# A nanobody against a Burkholderiales DUF3224 family protein

The target is a DUF3224 family protein from Burkholderiales: MLAFGTVKLKGMDEKFDQNTGLTRSLVNHRYNGDIDAEARFECLTYAPCANTASFVGLEYLSGRIGGRTGGFILQHVGSIKAGRYESTLNVLSGSGTGDLAGIRGHGCTTWDGGAEQSSQVLLEYTFE

The starting nanobody, numbered sequentially rather than by an antibody scheme: EVQLVESGGGLVQAGGSLRLSCVASGITISGYAMAWYRQPPGNERDWVATIGASSTDYADSVKGRFTVSRDNAKNTLYLQMNSLEPEDTATYYCWDSRFLIWGQGTLVTVSS

Predicted starting complex, target first:
């Protein structure tokens, strides 16, 4: 099954650790499209210079995918380079709740720095 | 296009105060993480303060003397700097976490 959507950044808090150069972020996302959900993304980011960062994190989504309602967790591994945002997504096995129990999948997000502060998301998913 | 423009720098005597401004255009700053950094002459850029949706954080060297804030209606980030010391001499930059961008900087010189 294939889901397309957009992800909009709705709010953000950060704590910078000056000893390590790492930033811990708490980000609120809104998914629209085939994924219709509120999400909370917790990530760790390393940004050595302007326009360049690497990040990893876990995102809890609550809402609907493909007409099924529930929650699940997406793992992100991603980067920002020259204004281009990309992440690889994996659904954490066992994280599905409600009608999303047994969800598995993988996908990506991308954003090319357009005027809209939203990313494109593609998720290929199945149920066990 | 997203731009950040700092202003308010200048020459001040030790013990004095300045307020720096960073006007954002092309983006809304309310609810997002933004920061102030500074680069002392001949040195690396150092983190100063961060403001997020619900929190603020400060480098140990400026705690109690500097306050970060913002005016959402004016889309402007502020840094209030009190009890300035010669070690605070630097070019000050604002930074946006979403776009990983800097402003052009504003110079603060603190004389003894």

All structures and changes in binding here are computed, and none is confirmed by measurement.

## The three CDR loops

The first variant makes two changes, A53S and F99N. In CDR2, the backbone of Ala53 hydrogen-bonds to target Met12 and Asp13, while in CDR3, Phe99 rests against target Trp111 and Gln117. The way I see it, the pair is a predicted gain for binding, and both are kept. Ser53 adds hydrogen bonds to the same two residues and touches target Gly11, and Asn99 retains only Trp111. Binder Arg98 also reaches Trp111, while binder Tyr32 loses its bond to target Leu9. The new hydroxyl may help, but neither change is isolated.

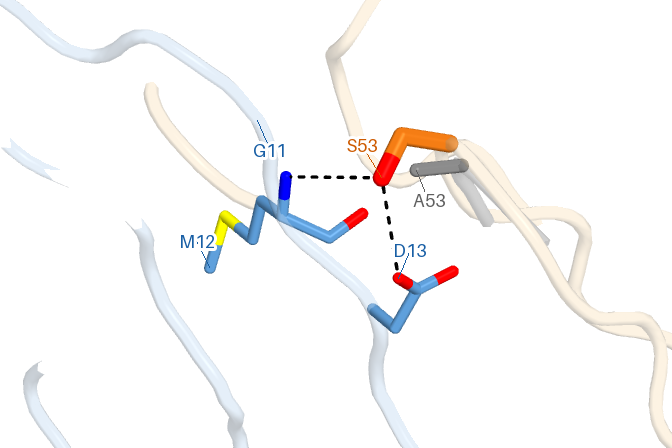
A53S beside target Gly11, Met12 and Asp13, with the old side chain gray, the new one orange and the target blue. Dashes in these pictures mark polar contacts in a single prediction; the text goes by what most predictions agree on, which may be fewer bonds.

Next come S54T, S55L and D57Q. Both serines hydrogen-bond to target Asp13, and Asp57 only grazes target Lys15 and Phe16. Relative to the best design so far, this variant reduces predicted binding and is dropped. Thr54 keeps its bonds and Gln57 gains one to the Phe16 backbone, but Leu55 and binder Ser53 no longer offer Asp13 side-chain bonds. That thinner network may be the cost.

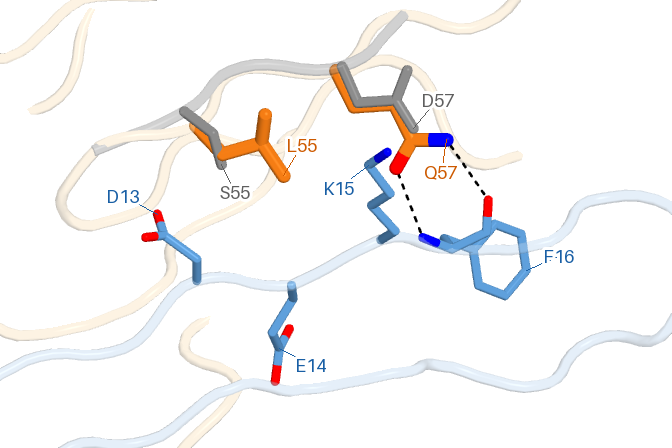
S55L and D57Q beside target Asp13 through Phe16.

G31L adds a side chain in CDR1, where Gly31 pairs backbone to backbone with target Met12. The computed effect is favorable for binding, and the change stays. Leu31 preserves the pairing and lies against target Leu9 and Lys10, probably burying nonpolar surface that glycine leaves open. Other contacts shift too, with binder Arg98 leaving target Trp111 and bonding to target His29.

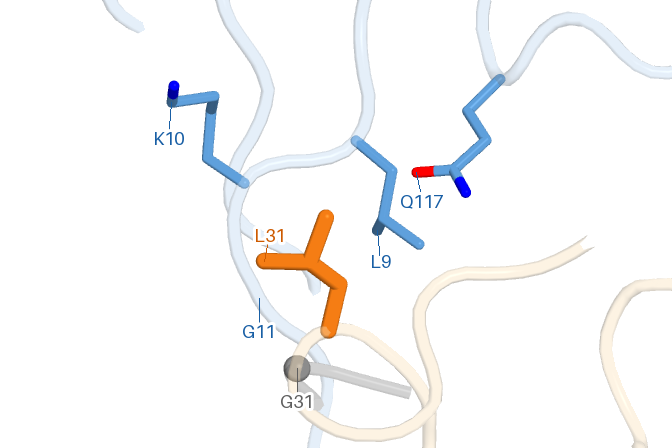
G31L beside target Leu9, Lys10, Gly11 and Gln117.

G52L and N99G replace a glycine that skims target Met12 and Asp13 and an asparagine that touches target Trp111. Under these changes, predicted affinity falls sharply. The variant cannot be placed reliably on the target. I suspect leucine crowds the closely paired backbones, though removing the side chain at 99 could also matter.

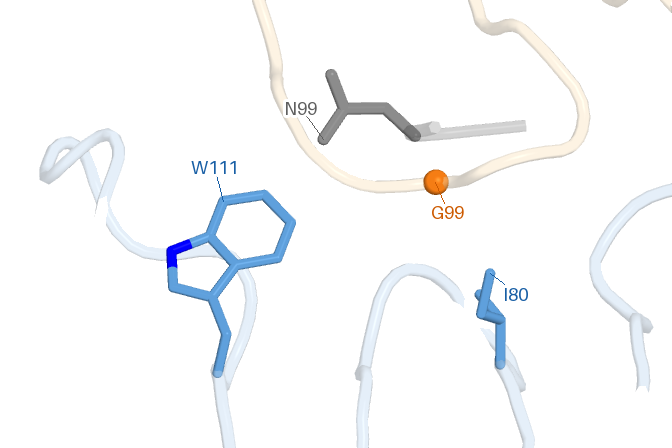
N99G near target Ile80 and Trp111.

## CDR2 along target Asp13 to Phe16

D57Q alone replaces an aspartate that now forms a salt bridge with target Lys15. The prediction: about the same binding, so it is not adopted. Gln57 lies along target Lys15 and Phe16 and bonds to the latter's backbone, apparently an even trade for the charge pair.

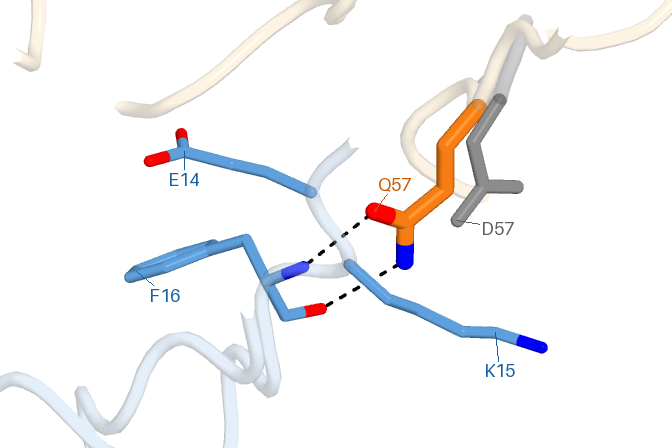
D57Q beside target Glu14, Lys15 and Phe16.

S55L and T56I alter a serine bonded to target Asp13 and a threonine with no lasting target contact. I read this as a non-event for predicted binding. Leu55 keeps the backbone bond and leans on Asp13, perhaps offsetting the missing hydroxyl, while Ile56 finds no regular partner. A bond also appears between binder Thr28 and target Glu116.

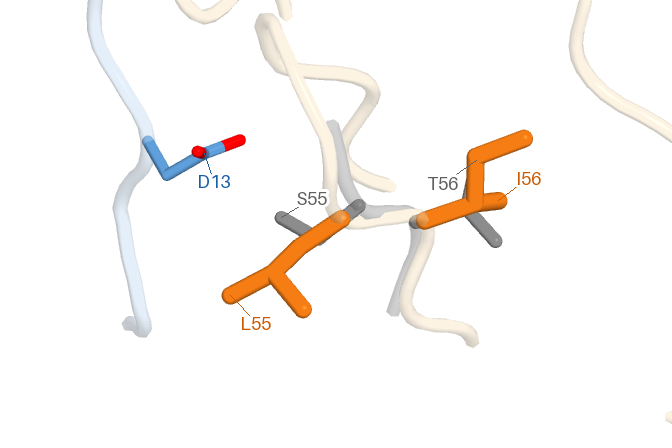
S55L and T56I near target Asp13.

S54T alone tests a serine that holds target Asp13 through both backbone and side chain. It does essentially nothing to modelled binding. Threonine also has a hydroxyl and makes the same bonds, which probably explains the tolerance.

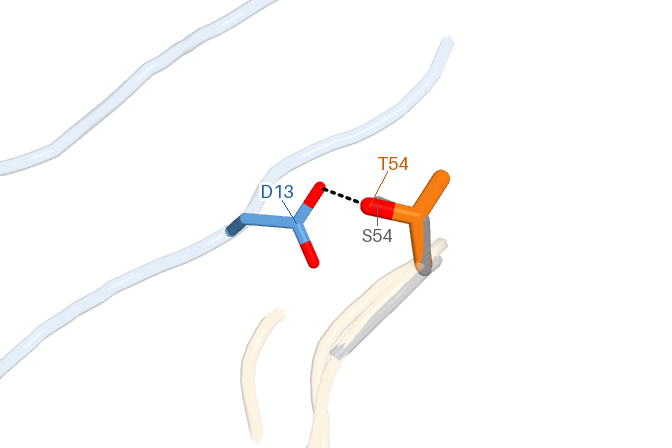
S54T beside target Asp13.

S55L, T56I and D57Q together remove the hydroxyl bond to target Asp13 and the salt bridge to target Lys15. The computed effect on binding is neutral, and the best design so far stands. Leu55 and Gln57 repeat their earlier contacts, and binder Val2 touches target Ala115. The trades seem to stay even when combined.

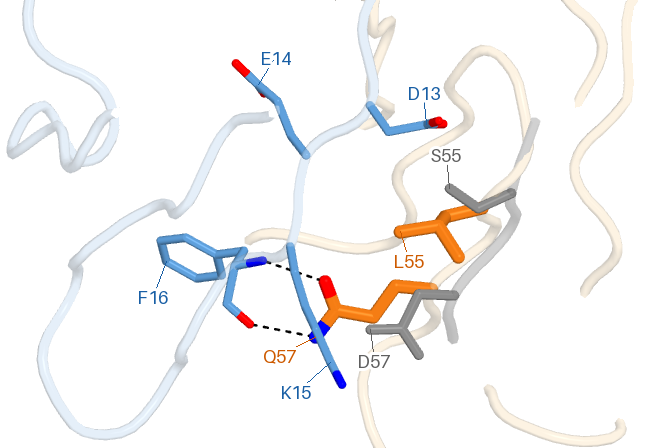
D57Q and S55L beside target Asp13 through Phe16.

S54T and D57Q now come with W95M. Ser54 and Asp57 engage target Asp13 and Lys15, while Trp95 in CDR3 has no persistent target contact. Expected affinity goes up, and all three are carried forward. Thr54 and Gln57 behave as before, Met95 stays off the interface, and binder Trp102 gains a bond to the backbone of target Ala50. Since the other two changes are neutral singly, Met95 may act indirectly by letting CDR3 settle, but it is never tested alone.

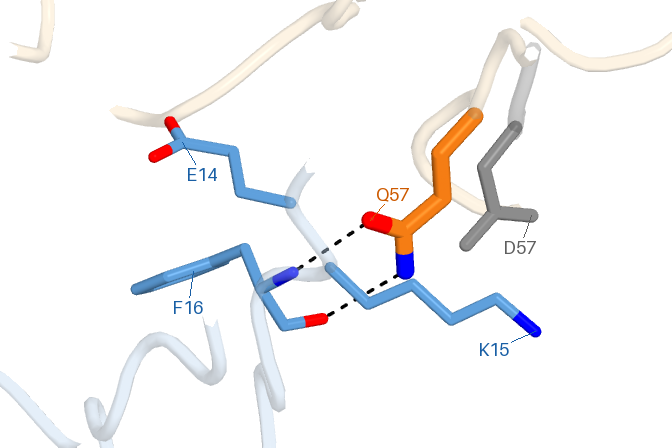
D57Q with target Glu14, Lys15 and Phe16.

## CDR3 and the flanks of the interface

G26Y, S97F and L100W follow. The Gly26 backbone bonds to target Gln117, Ser97 bonds to target Glu14, and Leu100 nestles among target Asn51, Thr52, Ala53 and Ile80. The prediction: a far worse binder. Tyr26 keeps its backbone bond, but Phe97 puts a nonpolar ring against Glu14, and Trp100 leaves Thr52 and extends to target Thr45 and Ala47. A carboxylate deprived of its partner and excess bulk are both plausible causes.

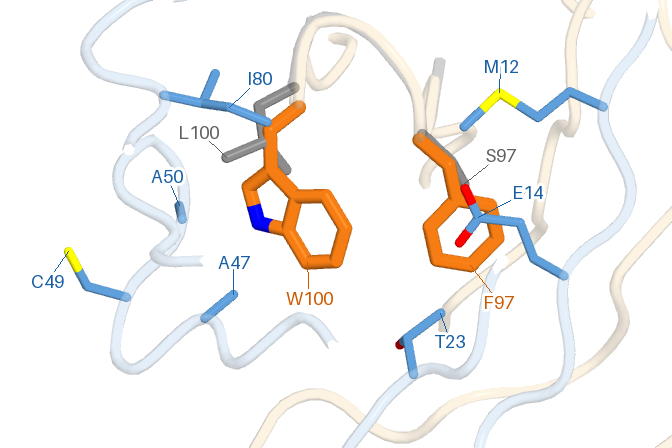
L100W and S97F among target residues including Glu14, Thr23, Ala47 and Ile80.

With M34I, S55L and A59Q, the outgoing Met34 has no regular target partner, Ser55 bonds to target Asp13, and Ala59 just brushes target Gln18. I see a gain in predicted binding, and all three are kept. Gln59 now lies against Gln18 and Leu55 against Asp13, while Ile34 stays off the interface. Binder Arg98 touches target Trp111, binder Asn99 bonds to it, and binder Val2 meets target Gly114. Glutamine's reach or an internal adjustment around Ile34 could explain the gain. The design now holds S54T, S55L and D57Q, the trio that lost earlier, so context evidently matters.

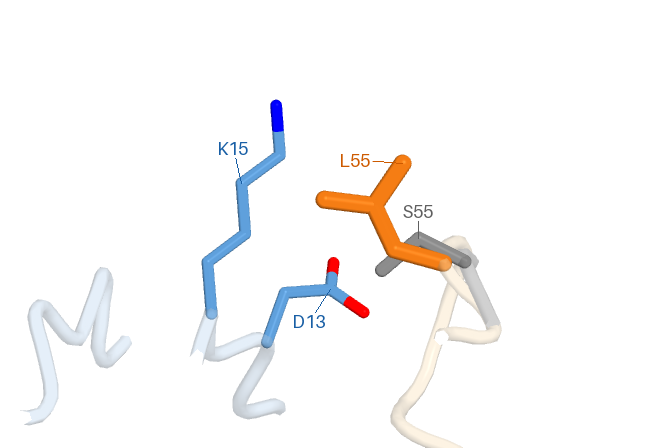
S55L beside target Asp13 and Lys15.

T50N, S53R and L100T alter the residues facing target Glu14, the Met12–Asp13 stretch and the Ile80 patch, respectively. Against the best design so far, the variant greatly reduces computed binding. No dependable complex emerges, so I can only guess that arginine is too large beside the strand, or threonine too small and polar to replace leucine.

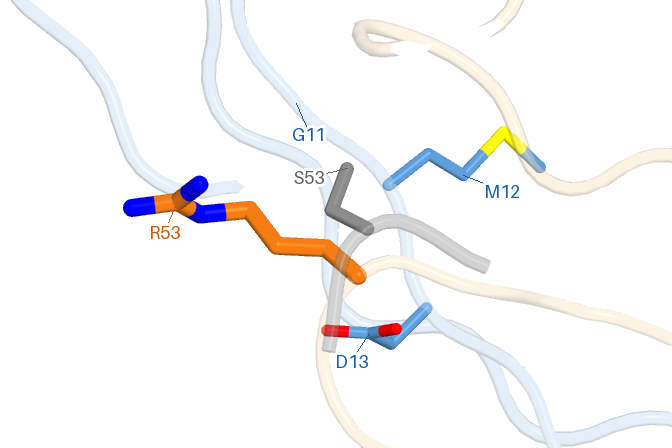
S53R, laid onto the earlier design's pose, near target Gly11, Met12 and Asp13.

## Along target Leu9 to Glu14

L55M and S97K replace a leucine resting on target Asp13 and the serine bonded to target Glu14. The modelled effect is unfavorable for binding. Met55 keeps leucine's contacts and Lys97 forms a salt bridge with Glu14, but binder Asn99 loses its bond to target Trp111. Confining and desolvating a long lysine may cost more than the charge pair returns.

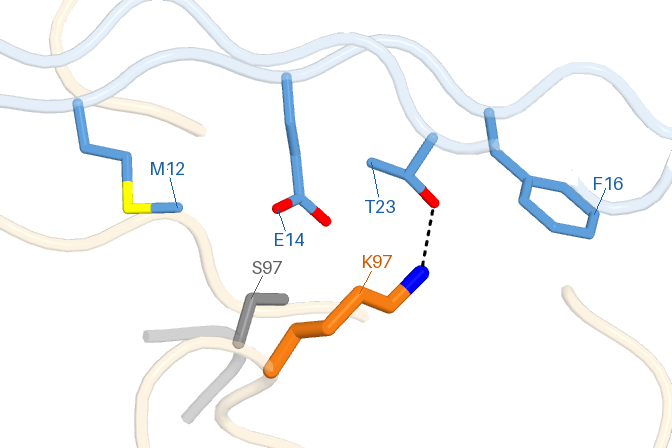
S97K among target Met12, Glu14, Phe16 and Thr23.

T54H swaps the threonine that bonds to target Asp13. Predicted affinity holds steady, and threonine stays. His54 makes the same backbone and side-chain bonds, suggesting that a hydrogen-bond donor matters more here than size.

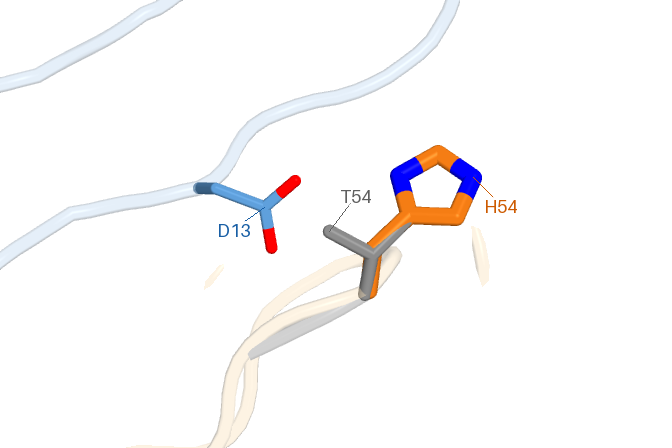
T54H beside target Asp13.

L31Q, G52K and L55Y come next. Leu31 touches target Lys10 and pairs with target Met12, Gly52 lightly contacts target Met12 and Asp13, and Leu55 leans on Asp13. The computed result: a much worse binder. Its placement is too uncertain to read contacts from. As with G52L, a large side chain replaces glycine, so crowding is my suspicion, although neither variant isolates it.

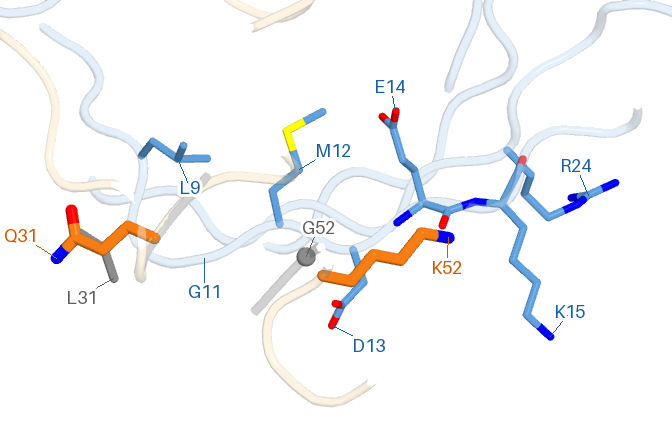
L31Q and G52K, laid onto the earlier design's pose, near target Leu9, Met12, Asp13 and Glu14.

L31E, Y32H and S97I replace that same Leu31, a tyrosine that touches target Leu9 and bonds to target Glu116, and the serine at target Glu14. I read this as a large loss for predicted binding. Glu31 gains a salt bridge to target Lys10 but loses the backbone pairing with target Met12. His32 gives up the Glu116 bond, and Ile97 touches Glu14 without bonding. The charge pair probably cannot repay those lost hydrogen bonds.

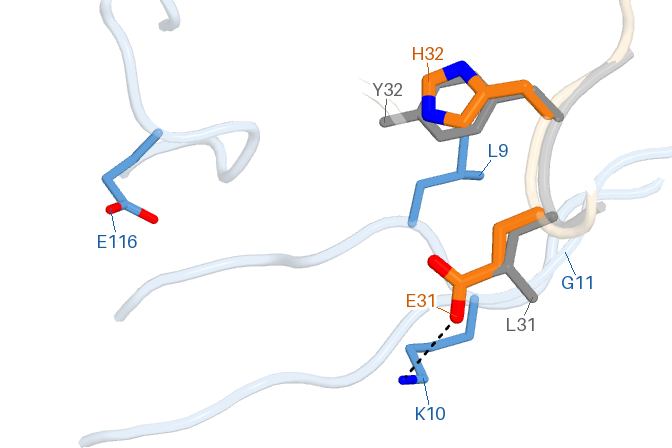
L31E and Y32H beside target Leu9, Lys10, Gly11 and Glu116.

## The whole interface

The best design overall carries G31L, M34I, A53S, S54T, S55L, D57Q, A59Q, W95M and F99N. It is predicted to bind far better than the start, with a confidently modelled interface.

Its sequence: EVQLVESGGGLVQAGGSLRLSCVASGITISLYAIAWYRQPPGNERDWVATIGSTLTQYQDSVKGRFTVSRDNAKNTLYLQMNSLEPEDTATYYCMDSRNLIWGQGTLVTVSS

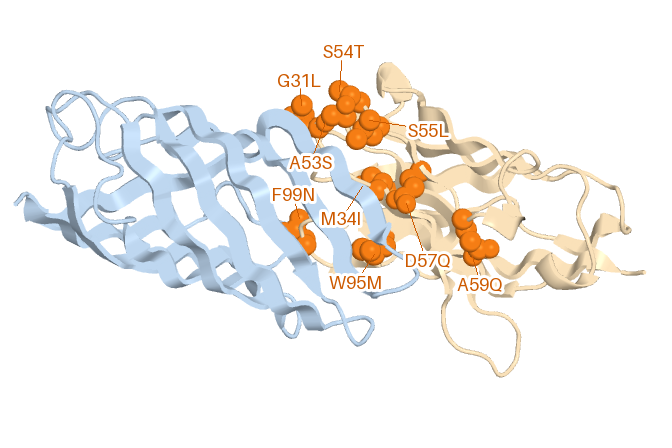
The final complex, with the target pale blue, the binder pale orange and side chains that differ from the start as orange spheres.

The predictions favor a binder that follows the target from Leu9 to Gln18, with the backbones of binder positions 31 and 53 paired to target Met12. On the binder, they favor leucine at 31, glycine at 52, a small polar residue at 53 and a donor for target Asp13 at 54. Positions 55 to 57 are more forgiving, and glutamine at 59 reaches target Gln18. In CDR3, they favor serine at 97 for target Glu14, Arg98 and Asn99 beside target Trp111, and leucine at 100 against the target's Ile80 patch.

They disfavor large side chains at binder positions 52, 53 and 97, tryptophan or threonine at 100, and salt bridges gained at the expense of existing hydrogen bonds. Most of these preferences are inferred from combined changes, and only Leu31 shows a predicted gain on its own.